A tyrosine on a helix of Holliday junction resolvase marked the site considered here, which also took in a β-strand and a loop bearing an aspartate. A nanobody against this surface was varied one mutant at a time, each built on the best design so far, termed the template. All structures and outcomes were model predictions, and none was tested by experiment.

Target sequence: MMAWRKQVTDYVKNNYDGPYFDDSIKNDVTFYLKAPKLMSKKPSERARDKTKQKYQDYINERLYVPNKPDLDNLEKALYDSISKAEIVWIDDNIIVEHTTRKIYSPNPRIEVEIKEL

Starting nanobody, numbered sequentially along its chain: EVQLVESGGGVVQPGGSLRLSCAASGFTLSRYNMYWYRQAAGIERELIASIKADGSTKYVDSVKGRFTISRDNSENTMYLQMNSLRAEDTGLYYCASYVGFSIGTGKLILYWGQGTLVTVSS

A model of the two together, with the target as the first chain:
Amino acid sequence: MMAWRKQVTDYVKNNYDGPYFDDSIKNDVTFYLKAPKLMSKKPSERARDKTKQKYQDYINERLYVPNKPDLDNLEKALYDSISKAEIVWIDDNIIVEHTTRKIYSPNPRIEVEIKEL
Amino acid sequence: EVQLVESGGGVVQPGGSLRLSCAASGFTLSRYNMYWYRQAAGIERELIASIKADGSTKYVDSVKGRFTISRDNSENTMYLQMNSLRAEDTGLYYCASYVGFSIGTGKLILYWGQGTLVTVSS
């Protein structure tokens, strides 16, 4: 959604206090996405051990999101939005390595780590 | 793996000096903004000094002129020289590394050391 992109750009403009990167970088990005209601409900003490373990894995942010939204679309929108802030990197074409994942989380957010090579 | 290990804390009289060290491993310290924070009992951690990748430094007013942040890139180590120590400087001192940012929570992503205790008492 276009509002999401502007929110990301504005957030970066107002909150980024890192270096301005102008040479080869490596990105590590985690999209922490909201879980379905069934996954986010705490199981009863009588629930099966597998159900309790899955809930614990969810709380500890260990469960990948194997469905929509597409990871490549999320990453492109993120990089475009960061680039529009004009304070993080000279151009996203200097990203020469990246790792990206999407994980269910009780605390939805996007974590971006950037390292010079 | 990334590690930050603080050292150099101890007990010192008012007016005394200490030098804290922050040894980094798993990344090149000089490429990142680095920070010293302190935490007194019952208080949230407060930023007291920073050194940016470009070498520029900043200090909060309460330590300006008394504390000096520096780094030795060959040893991948940051330092905090603390002079003219006062009782109010007592606390747990942390180094931190800026490793990224979190969109949606309003917080920088900092990697933290475990802290080194400084006690200023007569």
């Amino acid at each position: 959604m276009m509002a999401w992109r502007k929110q990301v750009t504005d957030y970066v403009k107002n909150n980024y206090d890192g270096p301005y990167f102008d040479d080869s970088i490596k990105n590590d990005v985690t999209f922490y996405l909201k879980a379905p209601k069934l996954m986010s409900k705490k199981p009863s003490e009588r629930a099966r051990d597998k159900t309790k373990q899955k809930y614990q894995d969810y709380i500890n942010e260990r469960l990948y999101v194997p469905n929509k939204p597409d990871l490549d679309n999320l990453e492109k929108a993120l990089y475009d939005s960061i680039s529009k802030a004009e304070i993080v990197w000279i151009d996203d074409n200097i990203i020469v390595e990246h790792t990206t994942r999407k994980i269910y989380s009780p605390n939805p957010r996007i974590e971006v780590e950037i390292k010079e090579l | 793996e990334v590690q930050l290990v603080e050292s150099g804390g101890g007990v010192v009289q008012p007016g005394g000096s200490l030098r804290l060290s922050c040894a980094a491993s798993g990344f090149t310290l000089s490429r990142y903004n680095m920070y010293w924070y302190r935490q007194a009992a019952g208080i949230e951690r407060e930023l007291i000094a920073s050194i940016k990748a470009d070498g520029s430094t900043k200090y909060v007013d309460s330590v300006k002129g008394r504390f000096t942040i520096s780094r030795d890139n060959s040893e991948n180590t940051m330092y905090l020289q603390m002079n003219s120590l006062r009782a109010e400087d007592t606390g747990l001192y942390y180094c931190a590394s800026y490793v990224g940012f979190s969109i949606g929570t309003g917080k920088l992503i900092l990697y933290w050391g475990q802290g080194t205790l400084v006690t200023v008492s007569s």

In the starting model, binder F101 and I103 of CDR3 paired backbone to backbone with target V112 and I110, while their side chains lay against target Y16 and Y11, respectively. Binder R31 formed a salt bridge with target E116, and binder K52 another with target D17.

S102N/G104A was predicted to be unfavorable for binding. In CDR3, the backbone of S102 had hydrogen-bonded to target Y11, which G104 only grazed. The mutant could not be placed reliably, so its contacts offered no explanation, and the starting design remained the template.

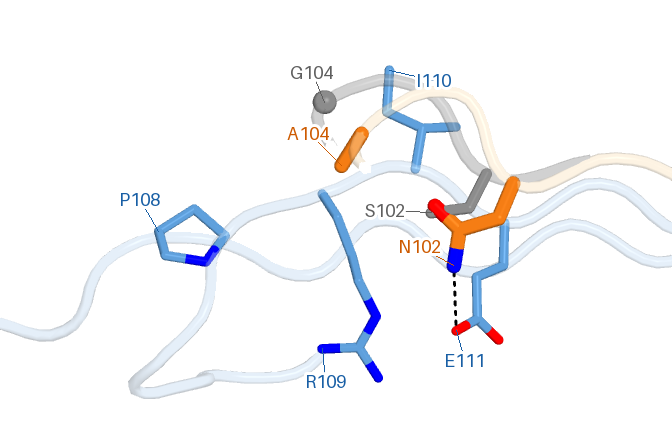
S102N/G104A near target R109, I110 and E111, with old side chains in gray, new ones in orange and target residues in blue. The close-ups each come from a single predicted structure, whose polar contacts are dashed; the text goes by what most predictions agree on, which may be fewer bonds.

Predicted binding with Y98F/I109L improved greatly. In CDR3, Y98 had rested on target D17 and G18, whereas F98 met Y16, G18, P19 and F21; L109 preserved the contact with target E111. Binder Y32 and Y35 gained hydrogen bonds to the target backbone at E116 and D17, and binder N33 reached target P19. Losing the hydroxyl plausibly let the ring settle among largely nonpolar groups, although neither change was tested alone. This mutant became the template.

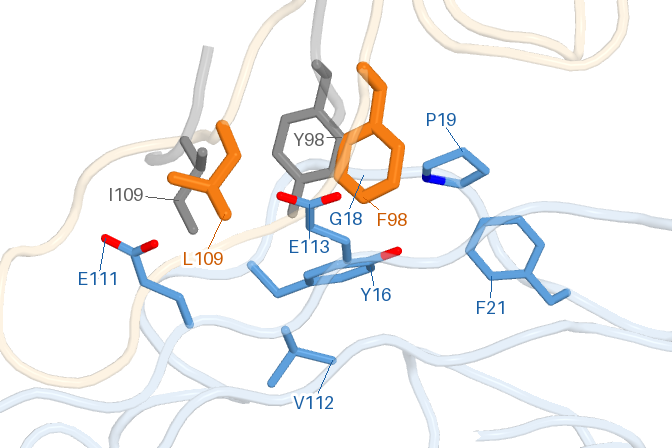
Y98F/I109L with target Y16, G18, P19, F21 and E111.

Computed scoring of R31H/F98Y/F101Y/G104F against the target placed it far below the template. No dependable pose emerged. The changes removed the arginine paired with target E116, added hydroxyls to two packed rings and put bulk beside target Y11, any of which might have contributed.

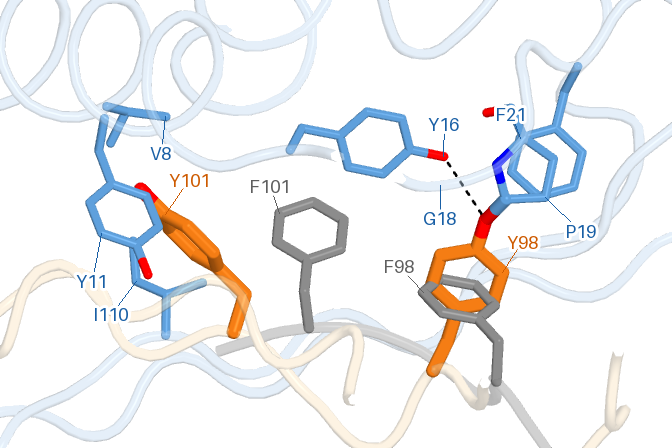
F101Y and F98Y among target Y11, Y16, P19 and F21.

R31L/L109S was predicted to be strongly unfavorable. In CDR1, L31 only brushed target P19 and E116, forfeiting the salt bridge, and in CDR3 the short S109 no longer lay against target E111. Lost charge pairing and lost packing probably shared the cost.

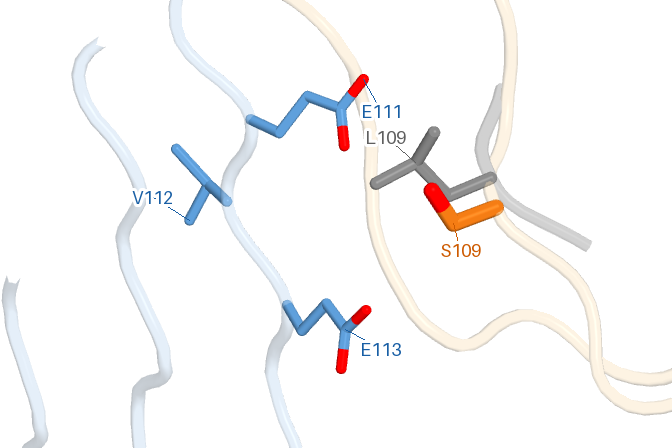
L109S beside target E111, V112 and E113.

Modelled binding with Y32F/S102T/T105S/L109F worsened sharply. Lacking a hydroxyl, F32 lost the hydrogen bond to the backbone of target E116, and binder N33, Y35 and I103 lost contacts with target P19, D17 and V12, respectively. The three changed CDR3 residues kept their partners, and T102 added packing on target R109 and E111, suggesting that local gains could not offset wider loosening.

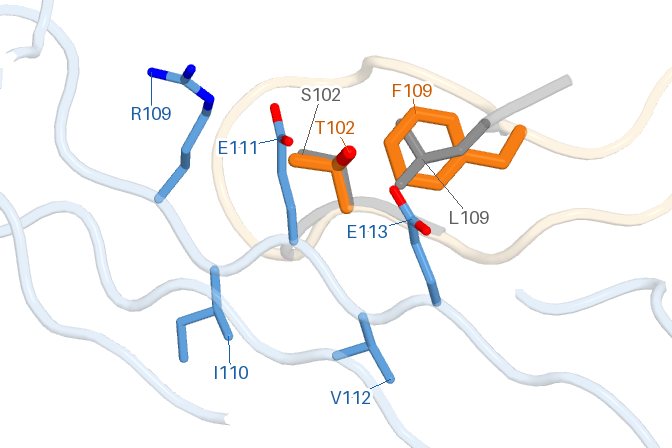
S102T and L109F along target R109 to E113.

The prediction for V99L/G100I/S102L/L109Y placed it far below the template. Binder V99 had paired with the backbone of target I114, with G100 lying lightly against the same strand. Four larger side chains may have crowded this pairing, but the mutant's position was too uncertain to tell.

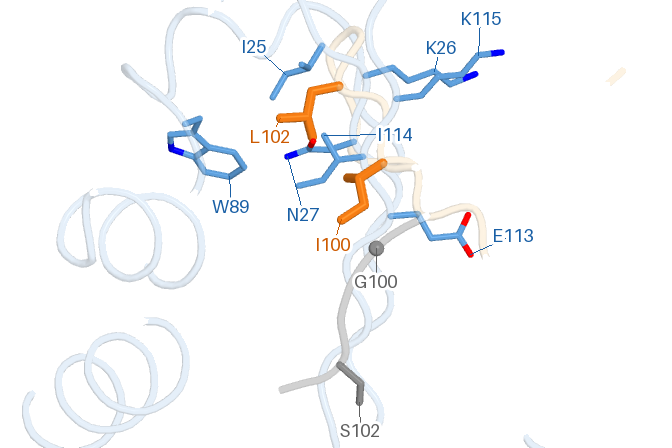
S102L and G100I laid onto the template's pose, near target N27, E113 and I114.

Y32D/T105Y was computed to be highly unfavorable. D32 lost the bond to target E116, whose negative charge may have repelled it, while Y105 in CDR3 reached target N107 as well as R109. The binder shifted, gaining CDR1 contacts with target K115, E116 and P19, but binder Y35 and K52 both released target D17.

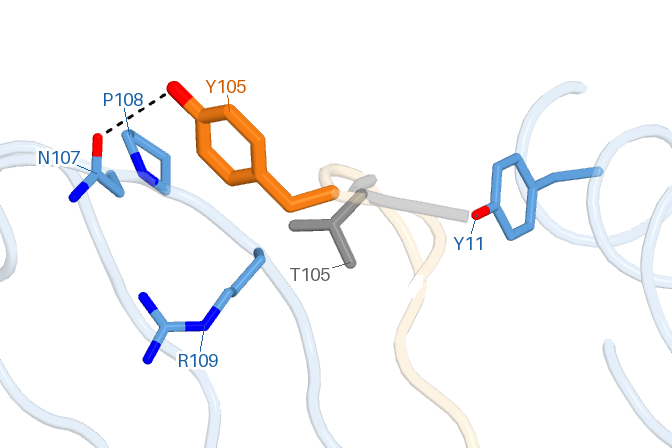
T105Y with target Y11, N107 and R109.

Expected binding with F98Y/I103V/T105S/G106W fell steeply. In a shifted pose, Y98 lost target P19 and F21, V103 kept its backbone bond but lost packing on target V12 and I110, and S105 scarcely reached target R109. New packing of W106 on target Y11 and N15 apparently did not compensate.

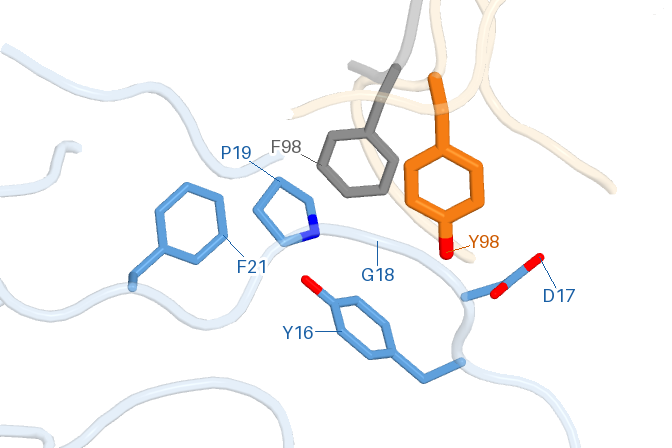
F98Y beside target Y16, G18, P19 and F21.

Scoring of Y32W/N33V/Y35E/S102N put its predicted binding far below that of the template. All three CDR1 residues had hydrogen-bonded to the target backbone at E116 or D17. No reliable complex was obtained, although a glutamate near target D17 would be expected to meet repulsion.

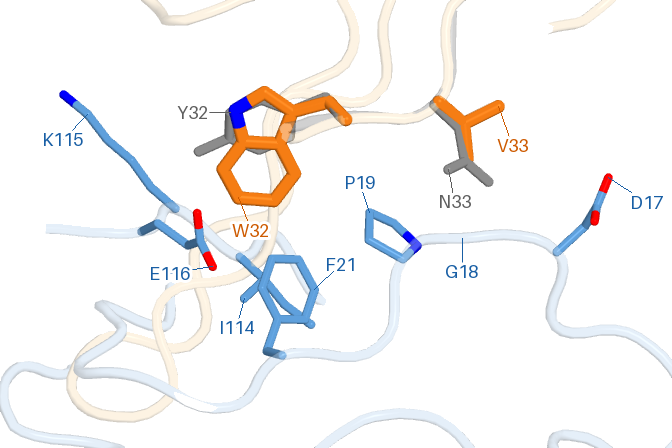
Y32W and N33V superimposed on the template's pose, with target D17, P19 and E116.

N33H/Y35N was unfavorable for binding in the model. H33 still touched target P19, but neither new CDR1 residue bonded to the backbone of target D17. Binder L108 gained packing on that aspartate, seemingly a poor substitute for well-aligned hydrogen bonds.

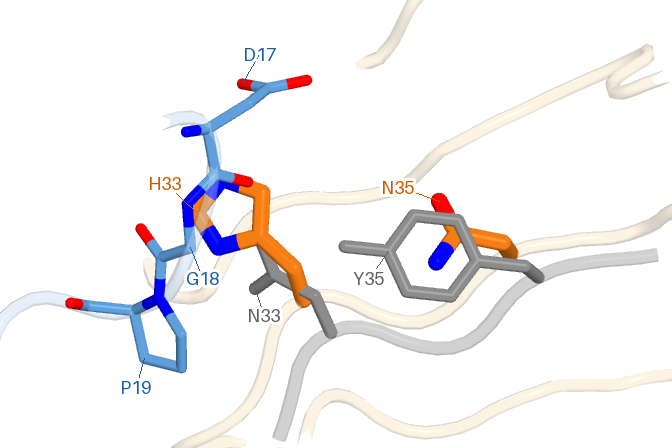
N33H/Y35N facing target D17, G18 and P19.

Predicted binding with Y35R/F101E/T105S/L108W worsened greatly. Binder F101 had lain against target Y16 and V112, a hydrophobic setting in which a carboxylate would be costly to bury. With four changes and an unresolved pose, this remained only a plausible cause.

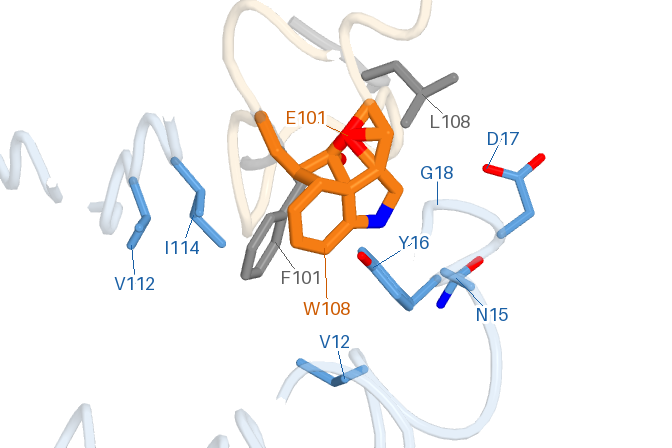
F101E and L108W near target Y16, D17, V112 and I114.

The calculation placed R31M/N33Y/V99E/G106V far below the template. Methionine could not reproduce the salt bridge to target E116, and E99 introduced an acid where valine had touched target E113. Both may have spoiled the charge match, though no trustworthy structure showed this.

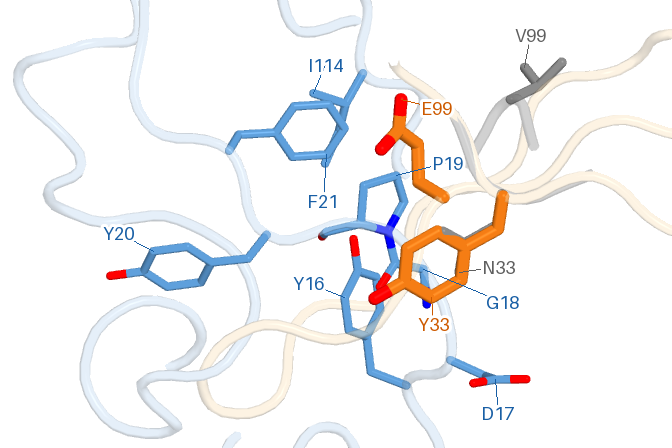
V99E and N33Y laid onto the template's pose, with target D17, P19 and I114.

S102N/I103F/T105A/L108F was predicted to be very unfavorable. Binder I103 had fitted against target Y11, V12 and I110, where a rigid ring may have been too large, and T105 had leaned on target R109. The new contacts could not be established.

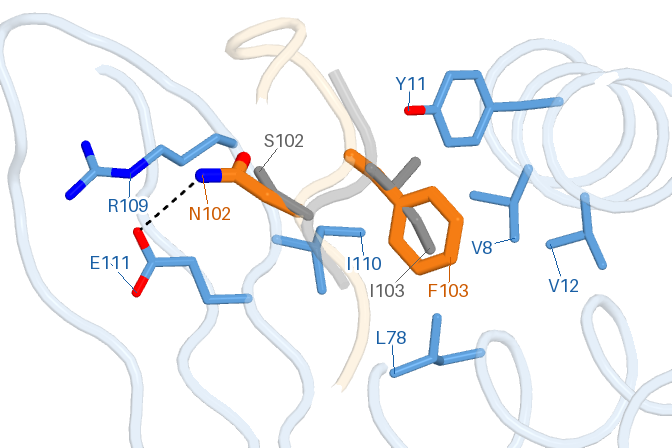
I103F and S102N among target Y11, V12, L78 and I110.

Computed binding with F101E/S102H deteriorated sharply. A charge again replaced the ring next to target Y16 and V112, and again no settled pose resulted. This fitted a need for hydrophobic packing, although the neighboring histidine could also have been responsible.

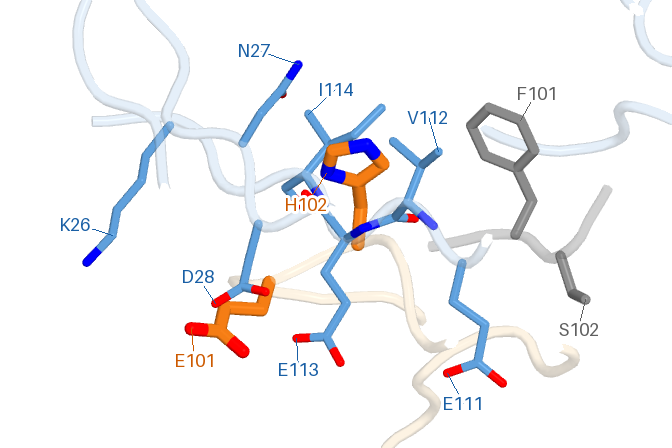
F101E/S102H overlaid on the template's pose, near target N27, V112 and I114.

Scoring of F101G/S102N likewise left it far below the template in predicted binding. Glycine removed the ring without adding charge, so lost packing or greater loop flexibility may have mattered. The pose was uncertain, and the share of S102N could not be separated.

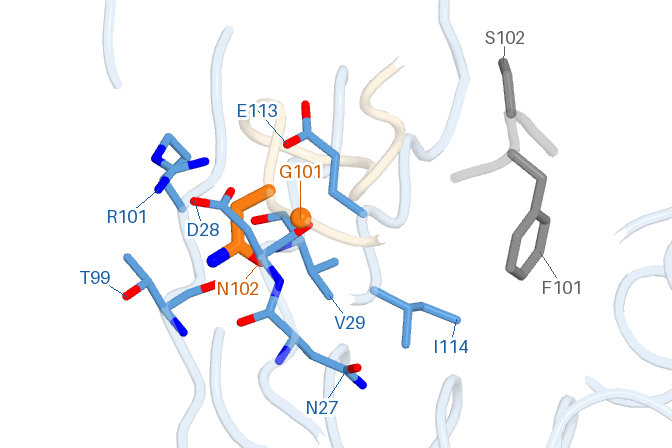
F101G/S102N laid onto the template's pose, near target D28, E113 and I114.

Y32Q/F101W/I103W/G106M was modelled as strongly unfavorable. Tryptophans replaced the two CDR3 residues paired with target V112 and I110, and no clear binding mode was found. Size may therefore have mattered alongside hydrophobicity, though the other two changes confounded the comparison.

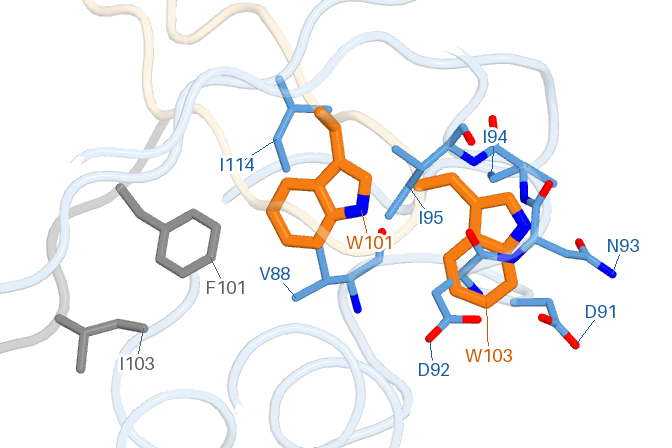
F101W and I103W superimposed on the template's pose, with target V88, I94 and I114.

Predicted binding with Y35K/F101H dropped greatly. The mutant gave up the tyrosine bonded to the backbone of target D17 and offered a smaller, more polar ring to target Y16 and V112. Without a credible pose, the loss could not be assigned to either change.

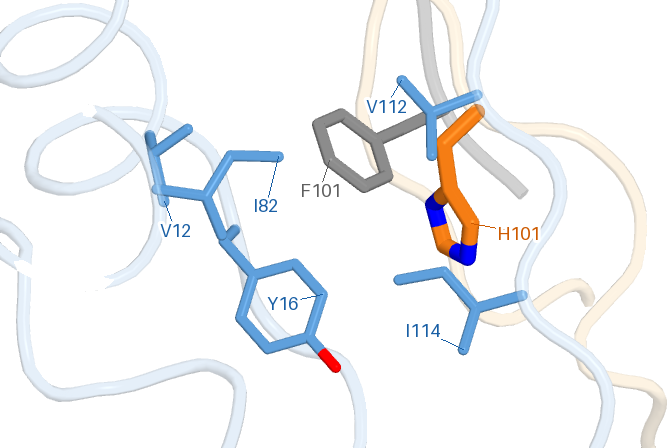
F101H among target Y16, I82, V112 and I114.

Computed scoring of K52R/A53G/V99S/K107P placed it above the template, and the changes were kept. In CDR2, R52 maintained the salt bridge to target D17, while G53 made no lasting contact. In CDR3, S99 lost packing on target E113 but retained the backbone bond to I114, and P107 only skimmed target R109 and E111. Binder R31 gained a hydrogen bond to the backbone of target Y20, and binder Y32 met target P19 and switched its bond to the E116 side chain. Binder N33 and Y35 lost their contacts with target P19 and D17, respectively. Proline may have stiffened the loop, but no single change could be credited.

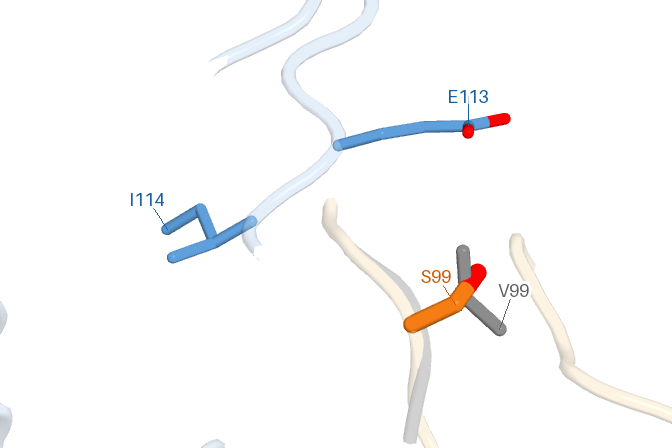
V99S beside target E113 and I114.

The best design overall was thus K52R/A53G/Y98F/V99S/K107P/I109L, which had a confidently modelled interface and was predicted to bind far better than the start.

Final sequence: EVQLVESGGGVVQPGGSLRLSCAASGFTLSRYNMYWYRQAAGIERELIASIRGDGSTKYVDSVKGRFTISRDNSENTMYLQMNSLRAEDTGLYYCASFSGFSIGTGPLLLYWGQGTLVTVSS

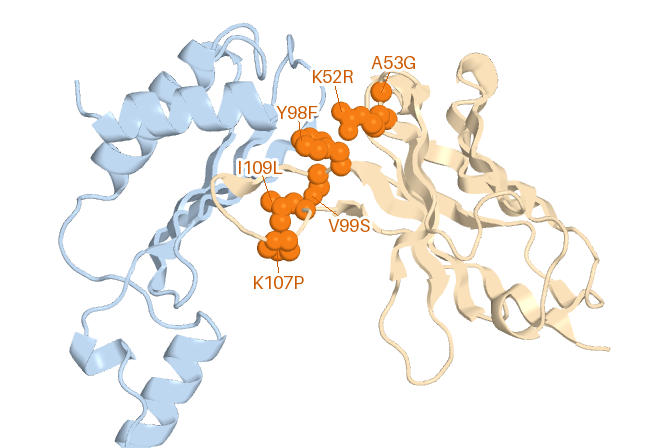
The final complex, with the target in pale blue, the binder in pale orange and side chains differing from the start as orange spheres.

The predictions favored a CDR3 whose backbone at positions 99, 101 and 103 paired with target I114, V112 and I110. Serine sufficed at 99, but nonpolar side chains of suitable size carried the packing: F98 on target Y16, G18, P19 and F21; F101 on target Y16, I82, V112 and I114; I103 on target Y11, V12 and I110; and L109 on target E111. Around this core, the favored designs offered positive charges at binder positions 31 and 52 to target E116 and D17, supported by hydrogen bonds from binder Y32 and N33.

Although changes were always made in combination, the predictions argued against restoring the hydroxyl at binder position 98, replacing F101 or S102, resizing I103, enlarging the CDR3 glycines, or stripping CDR1 of its charge and hydrogen bonds.